# Substitutions in a nanobody against a SnoaL-like protein

The target is a SnoaL-like domain-containing protein from Streptosporangiales. Its site combines a long loop, carrying both hydrophobic and acidic residues, with neighboring strand and helix surfaces.

Target sequence: MSIEEIVAGFHAAMLHKSADELADLYAEDALHEFPFGGLAPYEGREAVRENYRATWGATPFEVEEVRQVALHRTQDPEVVVVEQTVHGTAGGHRLTVPGLLVLRIRDGKIVHTRDYMDTSAIAQVRAAG

Starting nanobody: EVQLVESGGGLVQPGGSLRLSCAASGFDLSDNANYWVRQAPGKGLEWVATILSRDDETYYVDSVKGRFTISRDNAKKSLYLQMNSLRAEDTAVYYCARGIYYALFSSDGGITVAYRGQGTLVTVSS

Folding the sequences together gives this model.
Amino acid sequence: MSIEEIVAGFHAAMLHKSADELADLYAEDALHEFPFGGLAPYEGREAVRENYRATWGATPFEVEEVRQVALHRTQDPEVVVVEQTVHGTAGGHRLTVPGLLVLRIRDGKIVHTRDYMDTSAIAQVRAAG
Amino acid sequence: EVQLVESGGGLVQPGGSLRLSCAASGFDLSDNANYWVRQAPGKGLEWVATILSRDDETYYVDSVKGRFTISRDNAKKSLYLQMNSLRAEDTAVYYCARGIYYALFSSDGGITVAYRGQGTLVTVSS
């Protein structure tokens, strides 16, 4: 898959809240980490699947739209930066959740995600649900 | 049957050290990442440290960086947490865990652990 197809697939998985669609984009031994901290990394495709199954299966957040704000190519051809916003509702409140991903892509699979989640939006979703 | 048994907790003064141990059975520690988590009185579970299955790369919650060290001895089937420069806020029940799952956007905000032991109590107090 091309980089654009992988990013589109990532956003489709977010929209559908499909852990299987997301995990299938990852290499078997990929790493998904959270550089703002407070969260353990997910080591491997199956850890990605299980964590997103738990998160998306339990969330009160109803996803209405995932917008790609920007896709930045870097001087490393394996590395891209994706800016996105997720739009939806939780507990009757409309929320916009901005996000930034640094992805390393090799052989048509994600091998490393640095997920820079907005922690204030996480807190708002938790409070609304 | 997967089993994890934590030990090495106790009462220690601020600035002191403890080494926690976790005896694992029913699986190889090298097959997956291994974790320490803790639960302070009246609080939810907090992730403390991770050691990856590959390369033994380690990750820590910011509040323990530079003070705590996770390690693994595959031959002894043991996971360790060396805790130095202990503070009152480190008071908690400590669990080793295999498989941490987050319900990041749920109202309870909690960590779910797939496998953990009964825990070992660390009390940091004068």

Numbering runs sequentially along each chain, with no antibody scheme. At the start, the binder's CDR2 meets target Leu31, Pro41 and Glu43, while CDR3 reaches from target Leu39 across Thr55 to Arg126. All structures and outcomes here are computed predictions, not measurements. Each candidate is made from, and compared with, the best design so far, called the parent sequence.

## Ser53Asp

Q: What does Ser53Asp do in CDR2?

A: It is predicted to impair binding severely. Ser53 hydrogen-bonds to target Glu43 through both backbone and side chain, whereas the candidate has no reliable pose. Aspartate probably repels the glutamate.

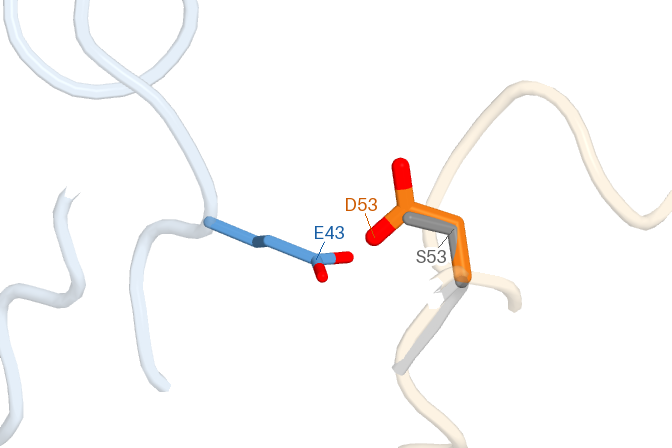
Ser53Asp overlaid on the parent pose beside target Glu43, with the old side chain gray, the new one orange and target residues blue. These views use one predicted model apiece and draw its polar contacts as dashes; the text counts only contacts that most of the models share.

## Ser106Gly

Q: How does Ser106Gly fare in CDR3?

A: It comes out far behind in the prediction. Ser106 rests against target Ala58, and the glycine candidate cannot be placed with certainty. Losing the side chain may remove that support and loosen the loop.

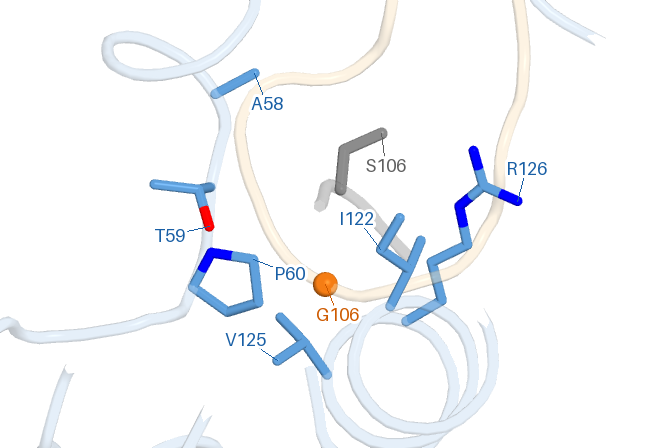
Ser106Gly overlaid on the parent pose near target Ala58, Thr59 and Pro60.

## Leu104Glu/Ser106Leu

Q: What follows from Leu104Glu/Ser106Leu in CDR3?

A: The pair is computed to be unfavorable. Glu104 keeps a backbone hydrogen bond to target Arg126 but loses the one to Thr55, along with leucine's packing against Leu39 and Met117. Binder Leu106 leaves target Ala58 and only grazes Arg126. A charge likely suits this hydrophobic patch poorly, though neither substitution is tested alone.

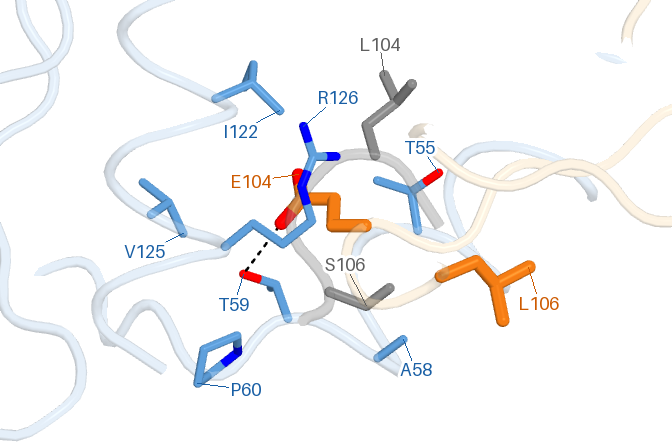
Leu104Glu/Ser106Leu with target Thr55, Ala58 and Arg126.

## Arg54Lys/Tyr59Glu

Q: How does CDR2 respond to Arg54Lys/Tyr59Glu?

A: The combination is predicted to be strongly deleterious. In the parent sequence, the Arg54 backbone bonds to target Glu43 and Tyr59 lies against target Pro41. The candidate finds no dependable pose, and either substitution could be responsible.

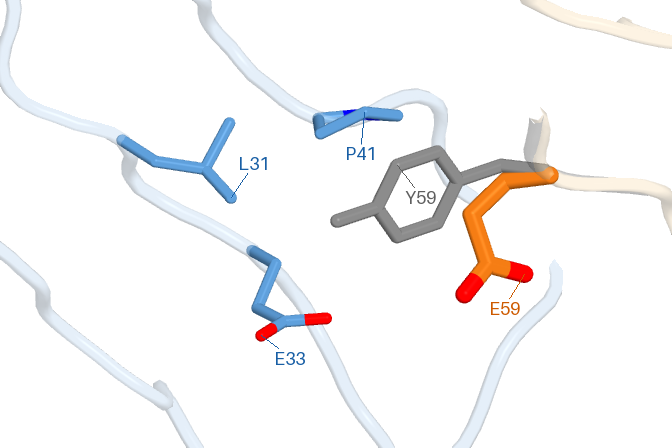
Tyr59Glu overlaid on the parent pose near target Leu31, Glu33 and Pro41.

## Tyr101Lys

Q: Where does Tyr101Lys, in CDR3, rank?

A: It comes out ahead in the prediction and is carried forward. Tyrosine contacts target Glu50 and Asn51, while lysine keeps only Glu50, and binder Tyr102 loses its backbone-to-backbone bond with target Thr55. A positive charge near Glu50 may outweigh these losses, although no salt bridge appears.

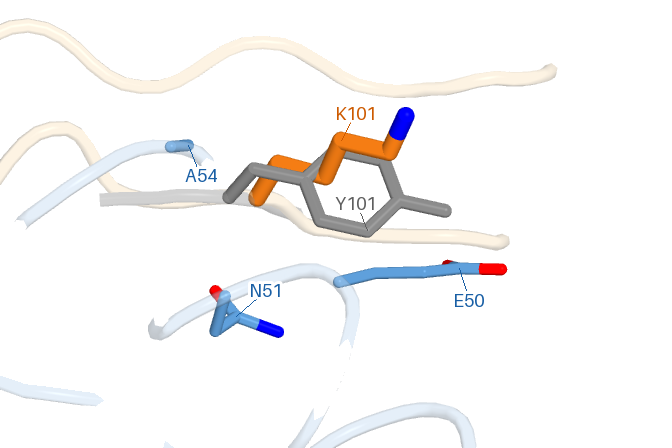
Tyr101Lys with target Glu50, Asn51 and Ala54.

## Ala33Ser

Q: What happens when Ala33Ser adds a hydroxyl to CDR1?

A: The substitution is computed to be highly unfavorable. The Ala33 backbone bonds to target Glu43, but no trustworthy pose emerges with serine. Since serine could make the same bond, the contacts do not explain this.

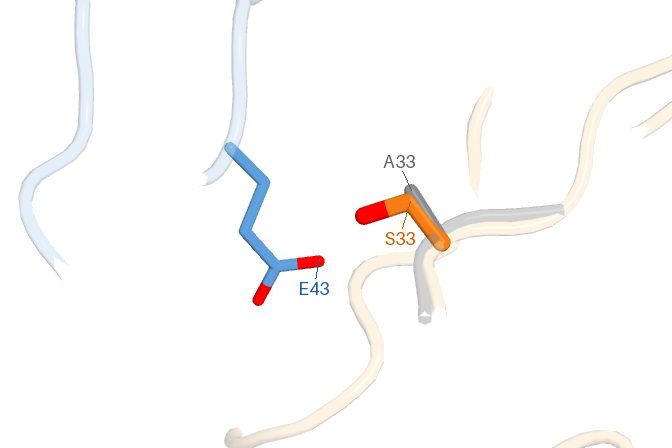
Ala33Ser overlaid on the parent pose beside target Glu43.

## Gly109Leu

Q: What is the effect of Gly109Leu in CDR3?

A: It is predicted to impair binding greatly. Gly109 only brushes target Arg126, yet the candidate's placement becomes uncertain. The loop may need glycine's small size or backbone freedom.

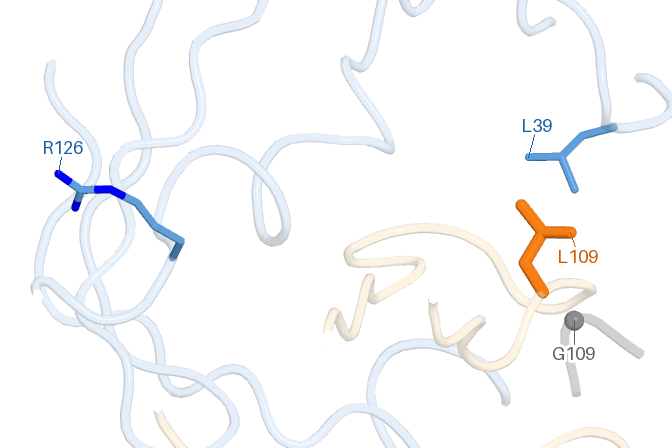
Gly109Leu with target Leu39 and Arg126.

## Arg54Pro/Tyr59Phe

Q: How does Arg54Pro/Tyr59Phe perform in CDR2?

A: This candidate falls far behind in the prediction, without a settled pose. In the parent sequence, Tyr59 contacts target Glu33 and Pro41, and the Arg54 backbone bonds to target Glu43. Phenylalanine keeps the ring, while proline lacks an amide hydrogen to donate, making it the likelier cause.

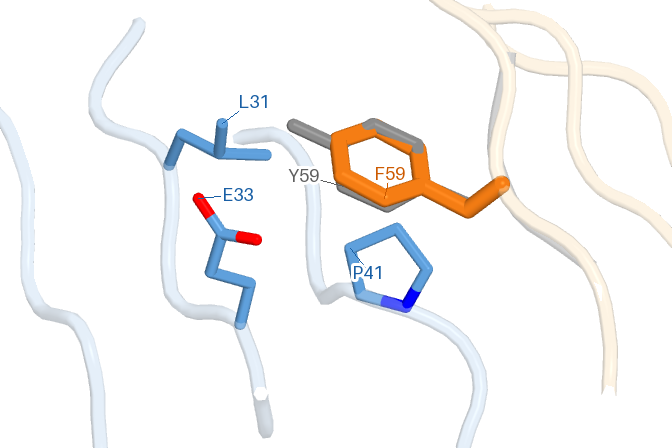
Tyr59Phe overlaid on the parent pose near target Glu33 and Pro41.

## Ser53His/Gly109Thr

Q: What comes of changing CDR2 and CDR3 together with Ser53His/Gly109Thr?

A: A strongly deleterious effect is predicted. Ser53 bonds to target Glu43 and Gly109 skims target Arg126, but their replacements yield no credible pose. Added bulk at either position could be the reason.

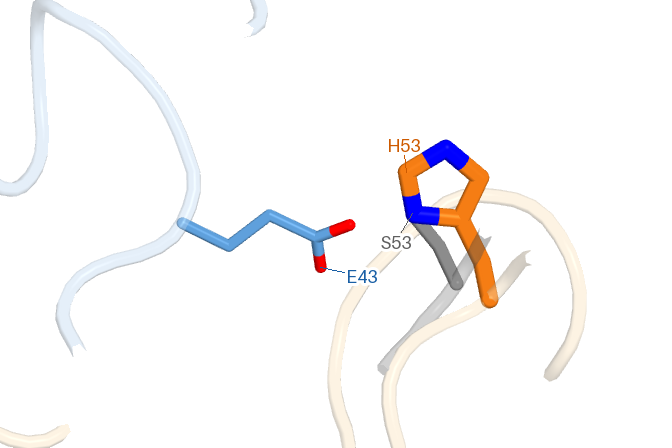
Ser53His overlaid on the parent pose beside target Glu43.

## Ala103Asn

Q: What does Ala103Asn do in CDR3?

A: It is predicted to improve binding and joins the parent sequence. Alanine lightly touches target Ala54 and Thr55, and asparagine extends that touch to Ala58. Binder Phe105 also gains contact with target Pro60, so the loop may sit more snugly.

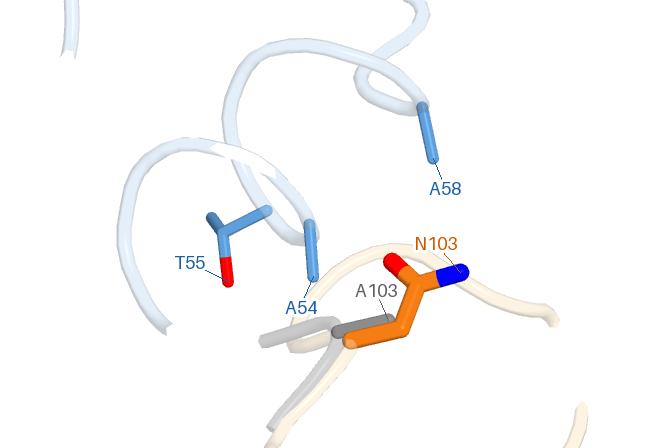
Ala103Asn with target Ala54, Thr55 and Ala58.

## Leu52Lys

Q: How does Leu52Lys fare in CDR2?

A: It is computed to be very unfavorable. Leu52 nestles against target Leu31 and Glu43, and lysine leaves the pose unresolved. Despite the nearby acid, nonpolar packing seems to matter more here than an opposite charge.

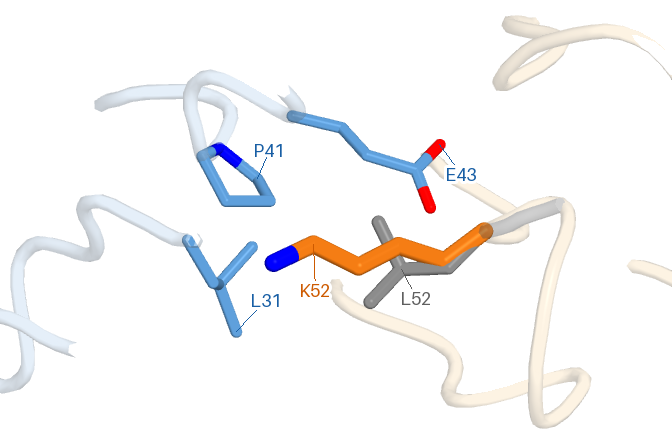
Leu52Lys overlaid on the parent pose near target Leu31, Pro41 and Glu43.

## Ala33Ser/Leu104Ile

Q: What results from Ala33Ser/Leu104Ile, spanning CDR1 and CDR3?

A: The pair is predicted to be beneficial, and both substitutions are kept. Ser33 adds a side-chain hydrogen bond to target Glu43. Ile104 retains leucine's contacts and also reaches target Phe34, Tyr52 and Ile122, while binder Asn103 settles against target Ala54 and Thr55 and bonds to the Ala54 backbone. In exchange, binder Tyr35 and Phe105 lose target Ala40 and Pro60, respectively, and binder Tyr102 loses its bond to Thr55.

Ala33Ser alone is deleterious in an earlier parent sequence, so its effect appears to depend on context. Isoleucine's branching may fill the hydrophobic patch better, but no candidate isolates it.

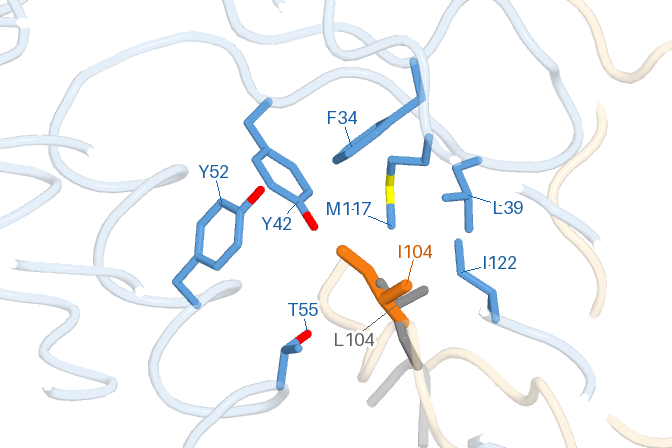
Leu104Ile with target Phe34, Leu39, Tyr52, Met117 and Ile122.

## Asn32Glu

Q: Where does Asn32Glu, in CDR1, rank?

A: It comes out far behind in the prediction. Asn32 grazes target Glu43, whereas Glu32 grazes target Ala127 in a shifted pose. Repulsion from Glu43 may drive the move.

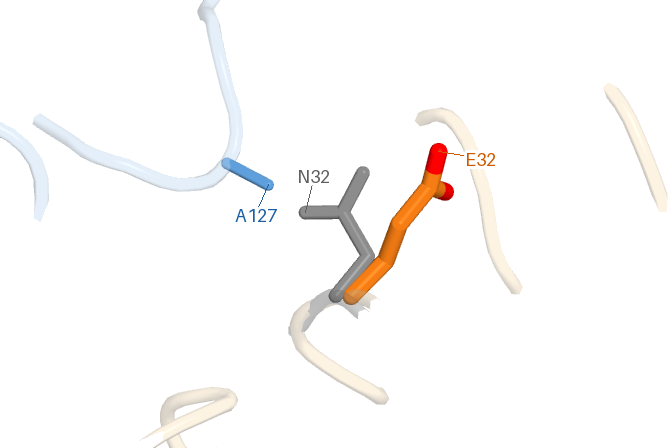
Asn32Glu near target Ala127, with the old binder overlaid on the new pose.

## Tyr59Phe

Q: What does Tyr59Phe do by itself?

A: It is predicted to be neutral, and the parent sequence keeps tyrosine. Either ring lies against target Glu33 and Pro41, although binder Glu57 now sits near the like-charged Glu33. The hydroxyl seems dispensable, which further implicates proline in Arg54Pro/Tyr59Phe.

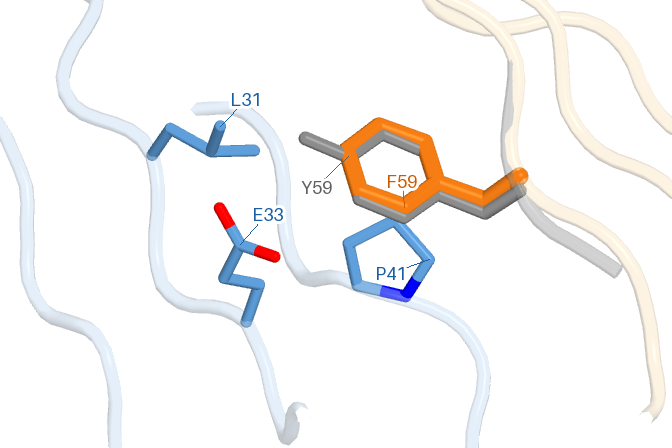
Tyr59Phe with target Leu31, Glu33 and Pro41.

## Lys101Ser/Ile104Leu

Q: How does CDR3 respond to Lys101Ser/Ile104Leu?

A: The pair is computed to be unfavorable. Lys101, by now resting on target Ala54, gives way to a serine that makes only glancing contacts. Leu104 loses target Phe34, Tyr52 and Ile122, and binder Asn103 loses its hold on target Ala54 and Thr55. Binder Tyr35, Tyr102 and Phe105 regain earlier contacts, apparently without compensating. This fits a preference for isoleucine, though serine may contribute.

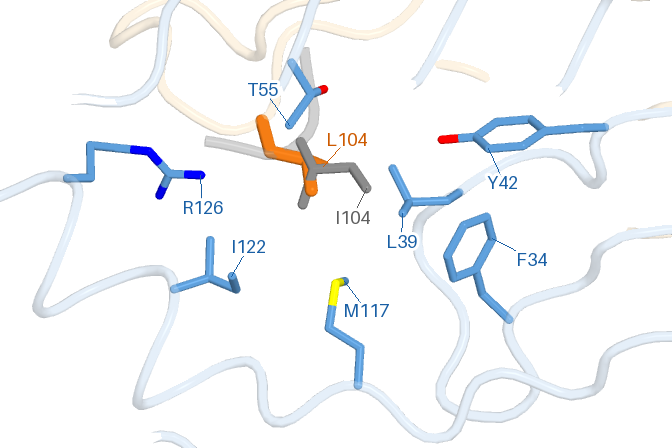
Ile104Leu with target Phe34, Leu39, Met117 and Ile122.

## Ser33His

Q: What follows from Ser33His in CDR1?

A: It is predicted to impair binding sharply. Ser33 bonds to target Glu43 through backbone and hydroxyl, while histidine gives no convincing pose. Its ring is probably too large for the space.

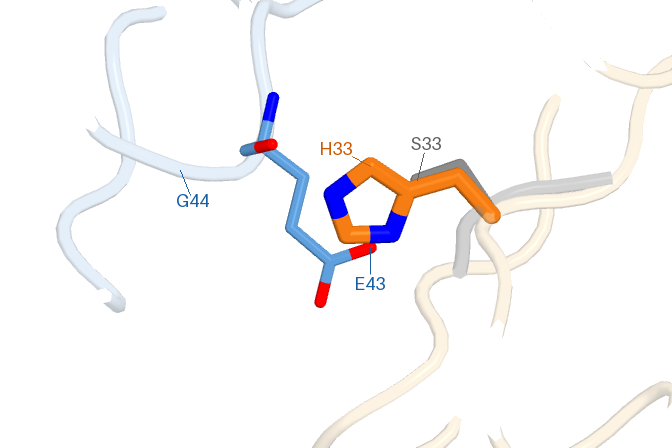
Ser33His overlaid on the parent pose near target Glu43 and Gly44.

## Arg54Asn

Q: What is the effect of Arg54Asn in CDR2?

A: The substitution is predicted to be highly deleterious. Besides its backbone bond to target Glu43, Arg54 now lies against target Asp29, forming a salt bridge and bonding to its backbone. The candidate has no reliable placement, plausibly because short, neutral asparagine cannot replace those interactions.

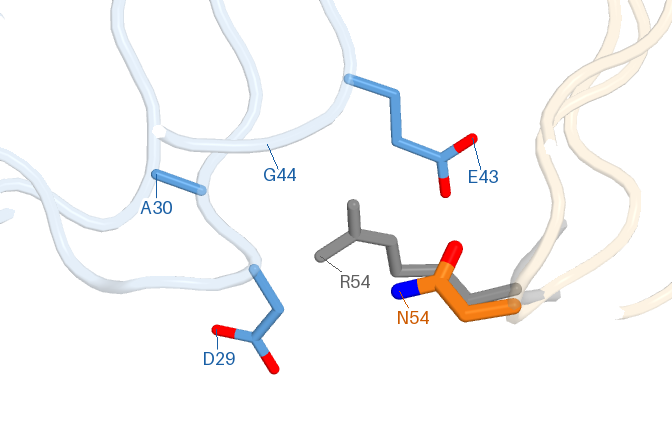
Arg54Asn overlaid on the parent pose near target Asp29 and Glu43.

## What the target wants from a binder

The best design carries Ala33Ser/Tyr101Lys/Ala103Asn/Leu104Ile. It comes out far ahead of the start in the prediction, with a confidently modelled interface.

Final nanobody: EVQLVESGGGLVQPGGSLRLSCAASGFDLSDNSNYWVRQAPGKGLEWVATILSRDDETYYVDSVKGRFTISRDNAKKSLYLQMNSLRAEDTAVYYCARGIKYNIFSSDGGITVAYRGQGTLVTVSS

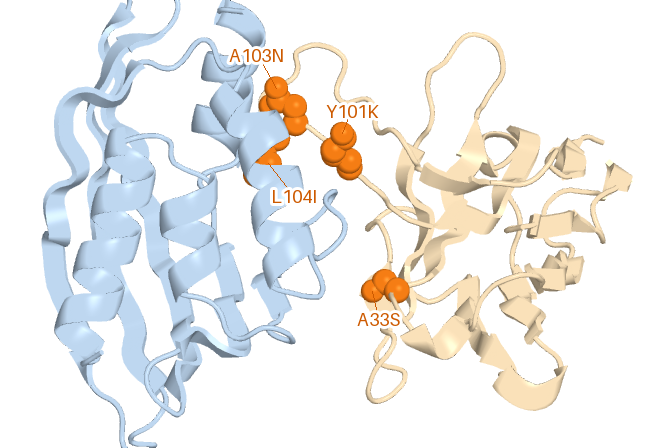
The final complex, with the target pale blue, the binder pale orange and side chains that differ from the start as orange spheres.

Around target Glu43, the predictions favor small hydrogen-bond donors: binder Ser53 and, in the final context, Ser33. Beside them, they favor nonpolar Leu52, Arg54 facing target Asp29, and an aromatic ring at binder position 59 against target Pro41.

In CDR3, they favor hydrophobic Ile104 in the patch around target Phe34, Leu39 and Met117, with Lys101 and polar Asn103 near target Ala54. Binder Trp47, Tyr102 and Phe105 supply further aromatic packing, though no candidate varies them.

The predictions argue against acids at binder positions 32 and 53, and probably 104, and against bulk at 33 or 109. They also disfavor lysine at 52, glycine at 106 and replacing Arg54.